The target is a carrier domain-containing protein from Streptomyces: MPQPADLASVRAFVERELVDFGAEPDAITDQARLDELEIDSLGVVELTASVKREFGADVPLEALTKDLTVAAVVALIQDAAAA

The starting binder is a nanobody, numbered sequentially: QWQLVESGGGLVQAGGSLRLSCTASGFPVSSAVMGWYRQTAGNEREWVALIARSGNTFYADSVKGRFTISRDNAKNTVYLQMNSLKPEDTAVYYCTAFRFSRRRPSEAYWGQGTPVTVSS

Backbone model:
Amino acid sequence: MPQPADLASVRAFVERELVDFGAEPDAITDQARLDELEIDSLGVVELTASVKREFGADVPLEALTKDLTVAAVVALIQDAAAA
Amino acid sequence: QWQLVESGGGLVQAGGSLRLSCTASGFPVSSAVMGWYRQTAGNEREWVALIARSGNTFYADSVKGRFTISRDNAKNTVYLQMNSLKPEDTAVYYCTAFRFSRRRPSEAYWGQGTPVTVSS
């Protein structure tokens, strides 16, 4: 069953996935960009797959550019999950 | 079909202001995540701003405090107010809409772009 898409749940999920993809936990702030966290294109693809499994949300890869902040990523996922 | 038309670009001196408009047809702007991206020749598109369906706004560090994204639901239009413009803001600016759906794949829609040149 998809996870509830409230802000705190989505934020916690994204942080966990970014750590799994190699980001330093202490570097993950709302203002950090994906490229600053050293998330590569494979990590972005895997993030979209994980989001679909967890929330049933389909976020287009075009939306997840490397320069998005964590806060912007969370907002996109939350909106996709609420659809 | 979903369409986006940008306007308001042009030539402006550093320190100046411009307001970009993006008028949507085929859907209410309040039903989509709306955004602005920009691109210079030979480079990848760079994110500028997003406005979520809730109305919450998000900005790239390079524009925070200078640019404001807003939405007028009655005119079905999204704006980018650009203040304190710098030469590095020179780019083609694209409006985008992200359509999310439970029943079919999510889609991204892009306008044709409006060029902005900031001279020193």
């Amino acid at each position: 069953m998809p996870q509830p898409a409230d802000l705190a749940s989505v934020r916690a999920f994204v942080e966990r996935e970014l750590v799994d993809f190699g980001a330093e936990p202490d570097a993950i702030t709302d203002q950090a960009r994906l490229d600053e966290l050293e998330i590569d294109s494979l990590g972005v693809v895997e993030l979209t797959a994980s989001v679909k499994r967890e929330f049933g949300a389909d976020v287009p890869l075009e939306a997840l550019t490397k320069d998005l902040t964590v806060a912007a990523v969370v907002a996109l996922i939350q909106d996709a999950a609420a659809a | 079909q979903w369409q986006l038309v940008e306007s308001g670009g042009g030539l402006v001196q550093a320190g100046g202001s411009l307001r970009l408009s993006c008028t949507a047809s085929g859907f209410p702007v309040s039903s989509a995540v709306m955004g602005w991206y920009r691109q210079t020749a030979g480079n990848e598109r760079e994110w500028v701003a997003l406005i979520a369906r809730s109305g919450n706004t998000f900005y790239a560090d390079s524009v925070k405090g200078r640019f404001t994204i807003s939405r007028d639901n009655a005119k079905n239009t999204v704006y980018l107010q650009m203040n304190s413009l710098k030469p590095e803001d020179t780019a083609v600016y694209y409006c985008t809409a992200f359509r999310f759906s439970r029943r079919r794949p999510s889609e991204a829609y892009w306008g044709q772009g409006t060029p902005v040149t900031v001279s020193s």

Every structure and outcome here comes from a computed prediction, with nothing measured in a laboratory.

Problem: What happens when the binder takes Phe58 to Trp in CDR2, with Phe100 to Met and Glu107 to Asp in CDR3?

Solution: The candidate comes out far behind the start, which remains the reference. Phe58 had rested on target Ala71, Ala72 and Ala75, and Phe100 on target Pro60, Asp79 and Ala80, while Glu107 only grazed that proline. The mutant cannot be placed reliably, and no single mutation can be blamed.

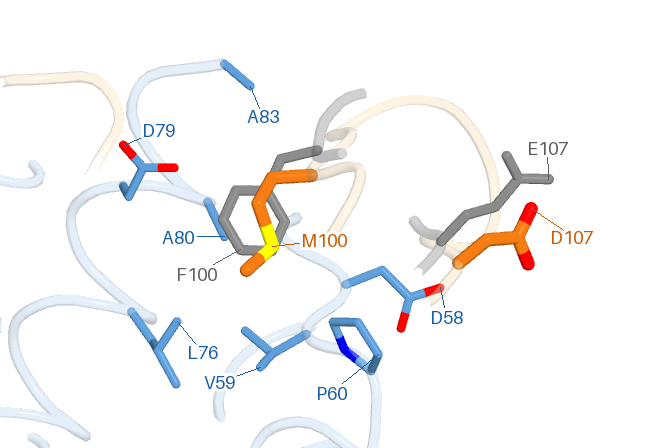
Phe100 to Met and Glu107 to Asp, with old side chains gray, new ones orange, and target residues including Pro60, Asp79 and Ala80 blue. The close-ups each come from a single predicted structure, whose polar contacts are dashed; a bond that most other predictions lack is treated as absent in the text.

Problem: How does the binder fare with added hydroxyls, Phe58 to Tyr in CDR2 and Phe98 to Tyr in CDR3?

Solution: The calculation favors the pair, making it the reference. Tyr58 covers the same alanines, while Tyr98 keeps target Ala63 and also reaches Leu76. Binder Tyr37 moves its hydrogen bond from the target's Ala63 backbone to Thr65, and binder Leu50 gains target Ala72. Fuller nonpolar packing may explain the gain, though neither mutation is tested alone.

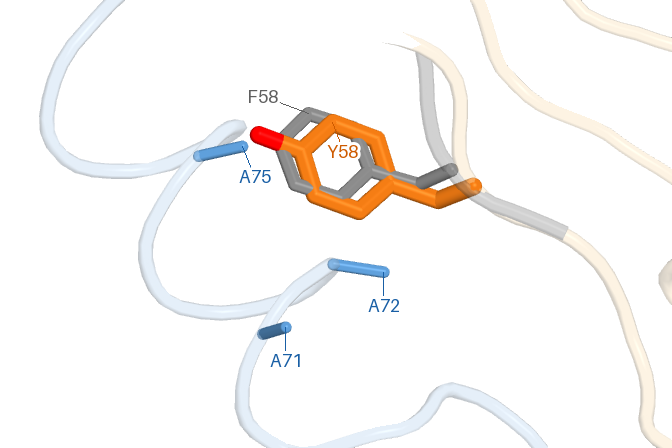
Phe58 to Tyr beside target Ala71, Ala72 and Ala75.

Problem: What follows from Glu107 to Ala in CDR3?

Solution: It is predicted to strengthen binding greatly and is carried forward. Both side chains merely brush target Pro60, so contacts do not explain the result. Losing a negative charge may ease repulsion, since neighboring binder residues lie against target Asp58 and Glu62.

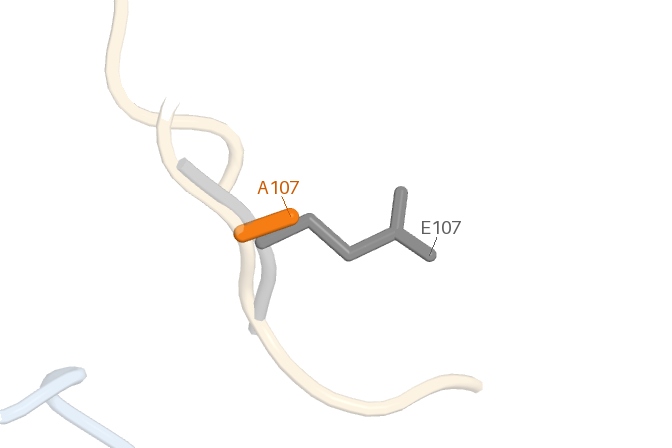
Glu107 to Ala, with no target residue near enough to draw.

Problem: What about Leu50 to Asn and Arg53 to His in CDR2, together with Arg102 to Tyr in CDR3?

Solution: The calculation strongly disfavors this candidate and gives it no dependable pose. In the reference, Leu50 lies against target Ala72 and Leu76, Arg53 forms a salt bridge and backbone hydrogen bonds with target Asp79, and Arg102 leans on target Ala83. A polar amide on a nonpolar patch is one plausible cost among several.

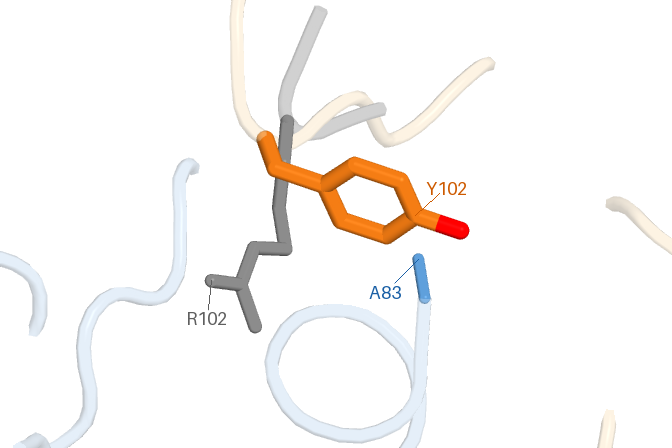
Arg102 to Tyr next to target Ala83.

Problem: How does Val33 to Asn in CDR1 compare with the reference?

Solution: It falls far behind in the prediction. Like valine, asparagine contacts target Leu76 and Asp79, and it even adds a hydrogen bond to the aspartate. That bond may not repay the cost of stripping water from an amide beside a leucine.

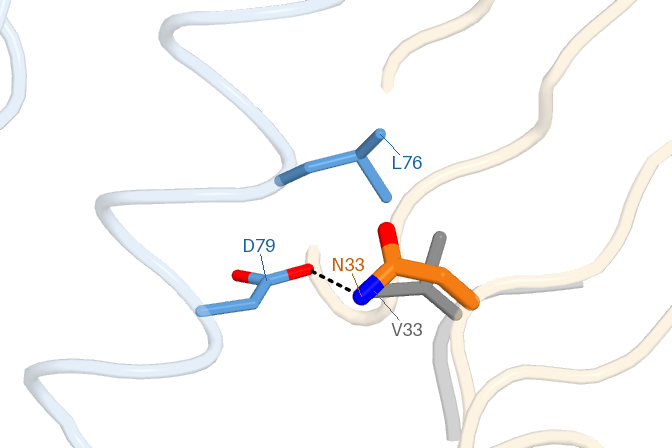
Val33 to Asn with target Leu76 and Asp79.

Problem: What does Arg103 to Thr do in CDR3?

Solution: Predicted binding is essentially unchanged, and the reference keeps Arg103. Neither residue holds a lasting contact with the target, which probably explains the tolerance.

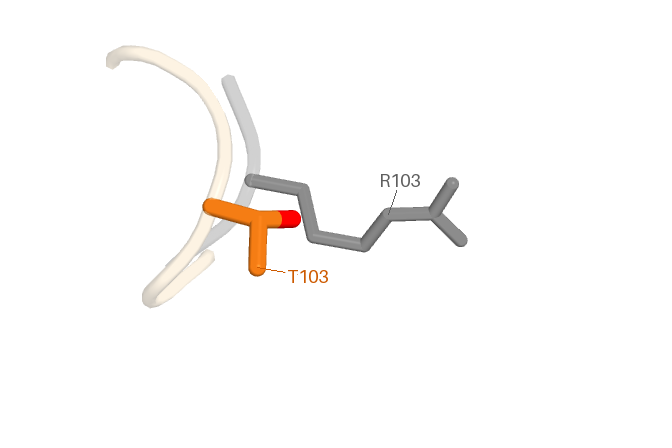
Arg103 to Thr, with no target residue in drawing range.

Problem: Where do Val33 to Ala in CDR1, plus Asn56 to Ser and Tyr58 to Phe in CDR2, leave the binder?

Solution: It comes out ahead in the prediction and becomes the reference. Ala33 only skims target Leu76 and Asp79, where valine had packed. Position 56 stays clear of the target, and Phe58 covers the same alanines as tyrosine. Binder Arg102 gains target Gly56, while binder Arg53 loses its salt bridge to target Asp79. Relief of crowding at 33 is possible, but the credit belongs to the set.

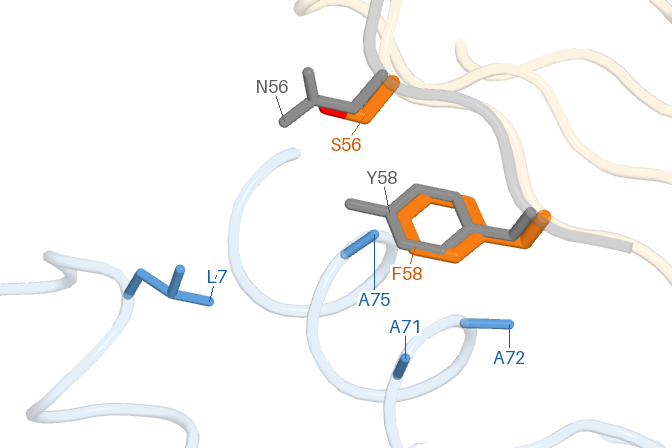
Tyr58 to Phe and Asn56 to Ser with target Leu7, Ala71, Ala72 and Ala75.

Problem: What is the effect of Leu50 to Val in CDR2?

Solution: It is predicted to weaken binding, so leucine stays. Valine hardly reaches target Ala72 and Leu76, on which leucine sat. Binder Trp47 picks up target Thr69, but binder Tyr98 and Arg102 lose target Leu76 and Gly56, respectively. This patch seems to need reach as well as nonpolar character.

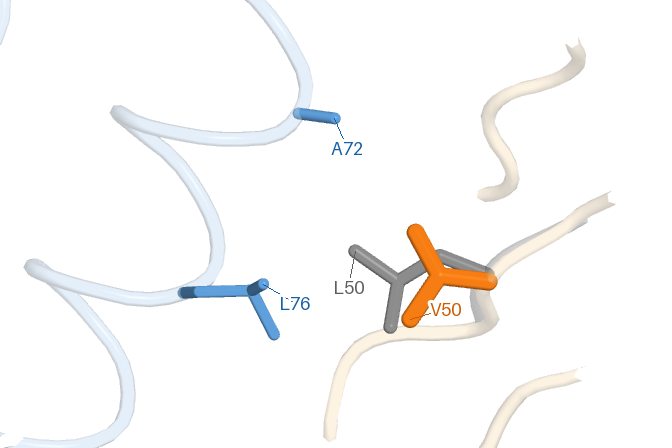
Leu50 to Val facing target Ala72 and Leu76.

Problem: How does a candidate fare with Ala33 to Val in CDR1, and Phe100 to Leu and Ala108 to Val in CDR3?

Solution: It is heavily disfavored by the calculation, and its placement is uncertain. The mutations remove the ring lying on target Pro60, Asp79 and Ala80, and add bulk where alanines sat near target Leu76 and Glu62. Lost packing and crowding could both contribute.

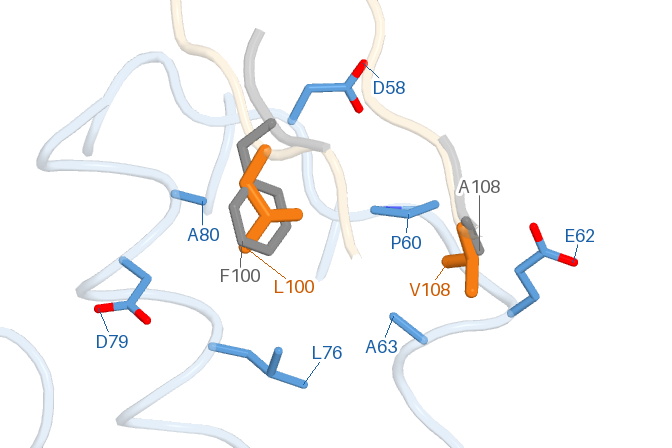
Phe100 to Leu and Ala108 to Val among target residues including Pro60, Glu62 and Asp79.

Problem: What does the calculation make of Ala108 to Tyr in CDR3?

Solution: It disfavors the mutation by a wide margin. Alanine rested on target Glu62, and tyrosine extends onto Pro60 and Ala63 as well. Meanwhile binder Arg102 loses its hydrogen bond to the target's Phe55 backbone and its contact with Gly56. The large ring may make room for itself by displacing the loop.

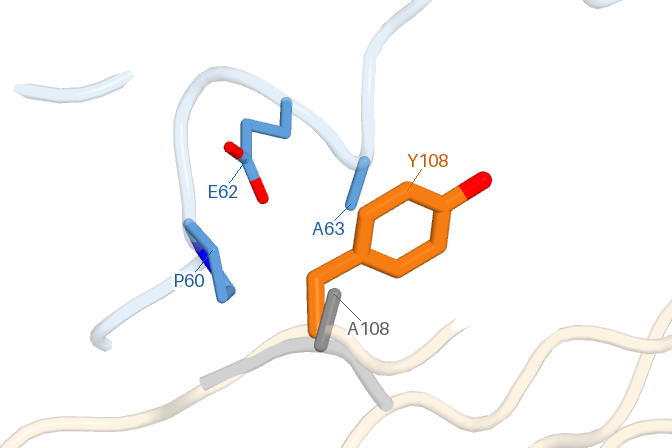
Ala108 to Tyr against target Pro60, Glu62 and Ala63.

Problem: What if CDR2 takes Leu50 to Asp?

Solution: Binding is predicted to weaken sharply, and no trustworthy arrangement emerges. Leucine's partners, target Ala72 and Leu76, have no side-chain groups to compensate a buried charge, so a carboxylate probably suits them even less than the short valine does.

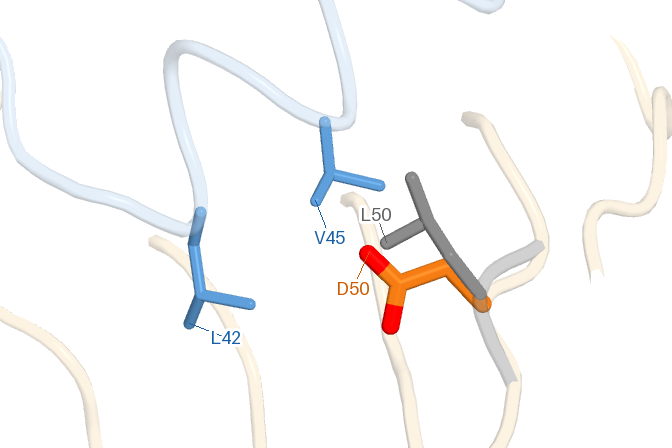
Leu50 to Asp, with the old binder laid onto the new pose near target Leu42 and Val45.

Problem: How much does Arg102 to Ala in CDR3 change the prediction?

Solution: The candidate finishes about level, and the reference stands. Arginine hydrogen bonds to the backbone of target Phe55, Ala81 and Ala83 and lies against Gly56 and Ala83, whereas alanine just brushes Ala83. The contacts alone would suggest a loss. Perhaps ordering a flexible side chain and displacing water cost about as much as these bonds return.

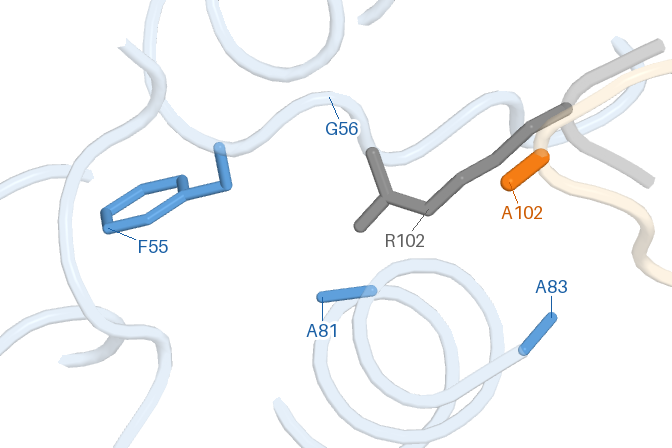
Arg102 to Ala with target Phe55, Gly56, Ala81 and Ala83.

Problem: What comes of one mutation in each CDR, Ala33 to Leu, Ser54 to Asn and Phe100 to Leu?

Solution: The candidate trails far behind in the prediction, without a settled binding mode. Ala33 and Ser54 had only light contact with target Asp79, while Phe100 packed against it and against target Pro60 and Ala80. Enlarging the small residues while removing the ring may spoil the fit around that aspartate.

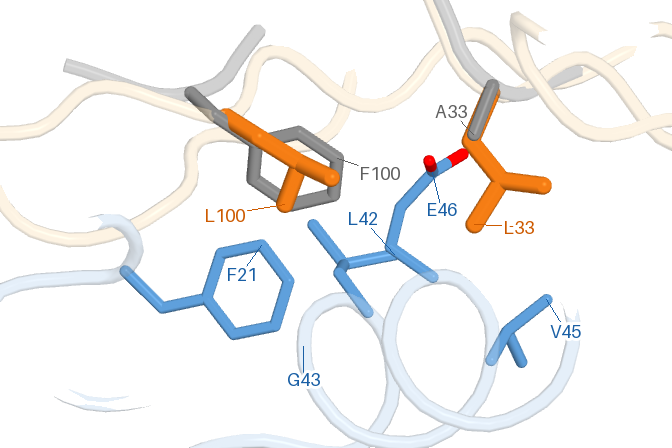
Phe100 to Leu and Ala33 to Leu, with the old binder superimposed on the new pose near target Phe21, Leu42 and Glu46.

Problem: And Ala33 to Leu by itself?

Solution: This too is strongly disfavored by the calculation. Leu33 presses on target Leu76 and Asp79, which alanine only skimmed, and binder Phe100 also gains that leucine. However, binder Leu50 loses target Ala72 and Leu76, and binder Tyr98 loses target Leu76. A bulky residue at 33 appears to crowd out its neighbors.

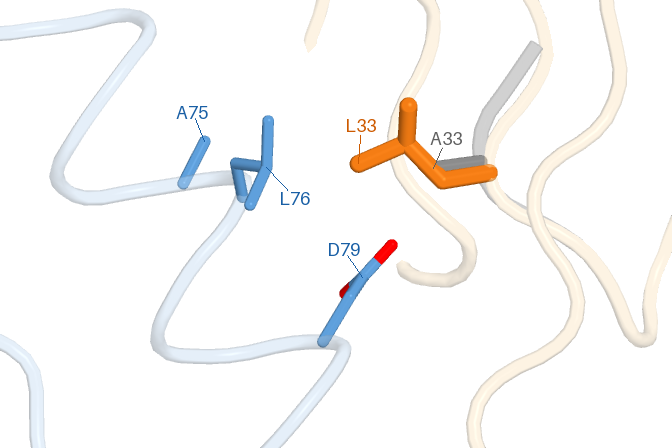
Ala33 to Leu beside target Ala75, Leu76 and Asp79.

Problem: How does the binder respond to Tyr98 to Met, Pro105 to His and Ser106 to Tyr, all in CDR3?

Solution: Its predicted binding is much weaker. Met98 retains target Ala63 and Leu76, but His105 loses proline's faint contact with target Asp58. Tyr106 spreads over target Asp58, Val59 and Pro60 without serine's backbone hydrogen bonds to the aspartate. Binder Tyr37 and Arg102 lose hydrogen bonds to target Thr65 and Phe55, respectively, and binder Asp61 approaches the like-charged target Glu36. The whole interface may have shifted, though no one mutation can be singled out.

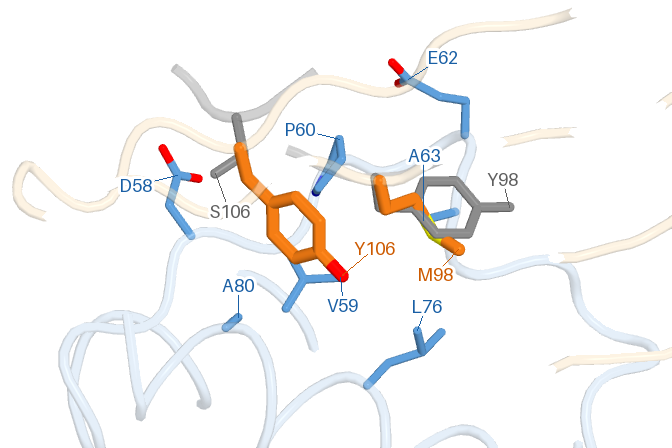
Ser106 to Tyr and Tyr98 to Met with target residues including Asp58, Pro60, Ala63 and Leu76.

Problem: What does Phe100 to Ala do in CDR3?

Solution: It puts the candidate far behind in the prediction. Of the ring's partners, target Pro60, Asp79 and Ala80, alanine keeps only the last. Binder Tyr98 gains target Pro60 and binder Ser106 adds a hydrogen bond to target Asp58, but these apparently cannot replace a ring spanning the target's loop and helix.

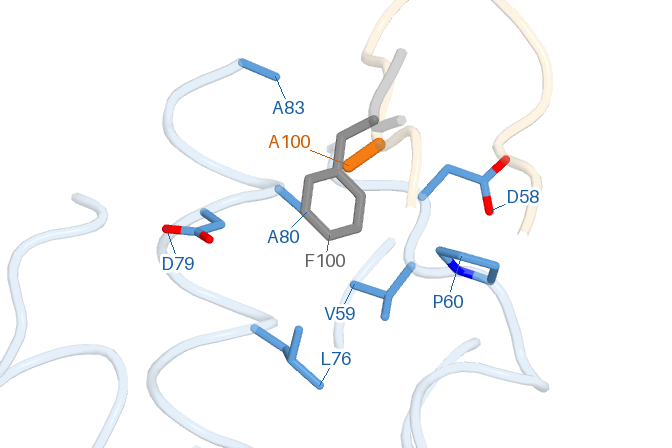
Phe100 to Ala amid target residues including Pro60, Asp79 and Ala80.

Problem: Where does Phe58 to Val in CDR2 rank?

Solution: The calculation places it far below the reference. Valine keeps target Ala71 and Ala72 but misses Ala75, and binder Arg102 slips off target Gly56. These alanines offer a shallow helical face that a broad ring probably covers better than a short, branched side chain.

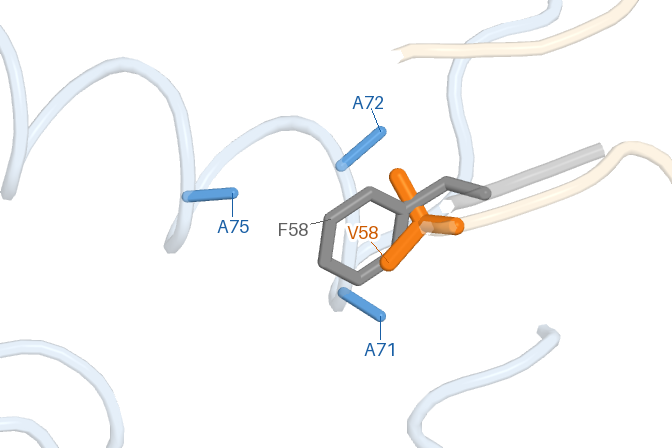
Phe58 to Val over target Ala71, Ala72 and Ala75.

Problem: What results from Ala52 to Glu in CDR2, with Phe100 to Leu and Arg102 to Lys in CDR3?

Solution: The combination is predicted to weaken binding greatly and yields no credible pose. Ala52 sat at the edge of target Ala75 and Asp79, where glutamate could bring crowding and repulsion, and the Phe100 ring is gone again. Lys102 seems a less likely cause, since alanine is tolerated there.

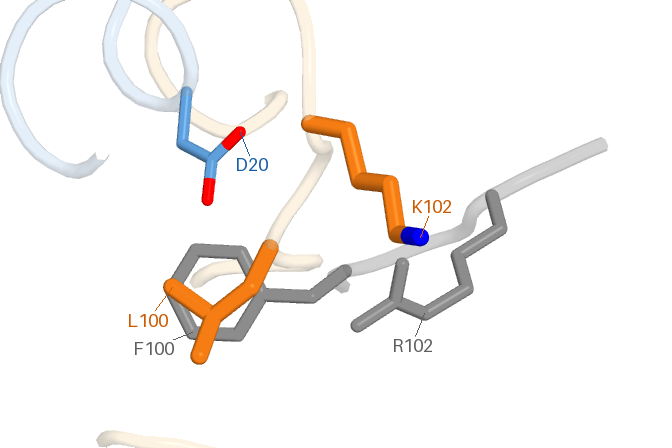
Arg102 to Lys and Phe100 to Leu, with the old binder overlaid on the new pose near target Asp20.

The best design overall is the seventh candidate, which comes out far ahead of the start and has a confidently predicted interface. It carries Val33 to Ala, Asn56 to Ser, Phe98 to Tyr and Glu107 to Ala, with position 58 back at Phe: QWQLVESGGGLVQAGGSLRLSCTASGFPVSSAAMGWYRQTAGNEREWVALIARSGSTFYADSVKGRFTISRDNAKNTVYLQMNSLKPEDTAVYYCTAYRFSRRRPSAAYWGQGTPVTVSS

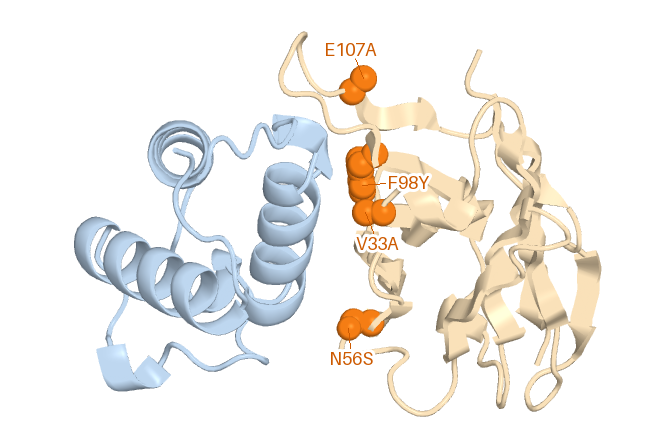
The final complex, with the target pale blue, the binder pale orange and side chains that differ from the start as orange spheres.

Against this target, the predictions favor well-fitted nonpolar side chains along the helix bearing Ala71 to Ala80. Single mutations make the clearest case for the binder's Phe58 over the alanine face, Leu50 on target Ala72 and Leu76, and Phe100 between target Pro60 and the helix. Tyrosine also appears acceptable at 58, and binder Tyr98, favored as part of a pair, links target Ala63 and Leu76.

Around this core, the modelled hydrogen bonds join binder Tyr37 to target Thr65, Trp47 to target Asp67, Arg53 to target Asp79, Ser106 to target Asp58 and Trp110 to target Glu62, though none is tested in isolation. The calculation prefers small residues at binder positions 33 and 108 and alanine over glutamate at 107, while Arg102 and Arg103 each seem replaceable. It disfavors shrinking the core side chains, placing an acid at 50, putting an amide at 33, or adding bulk at 33 or 108, even when the new residue makes extra contacts.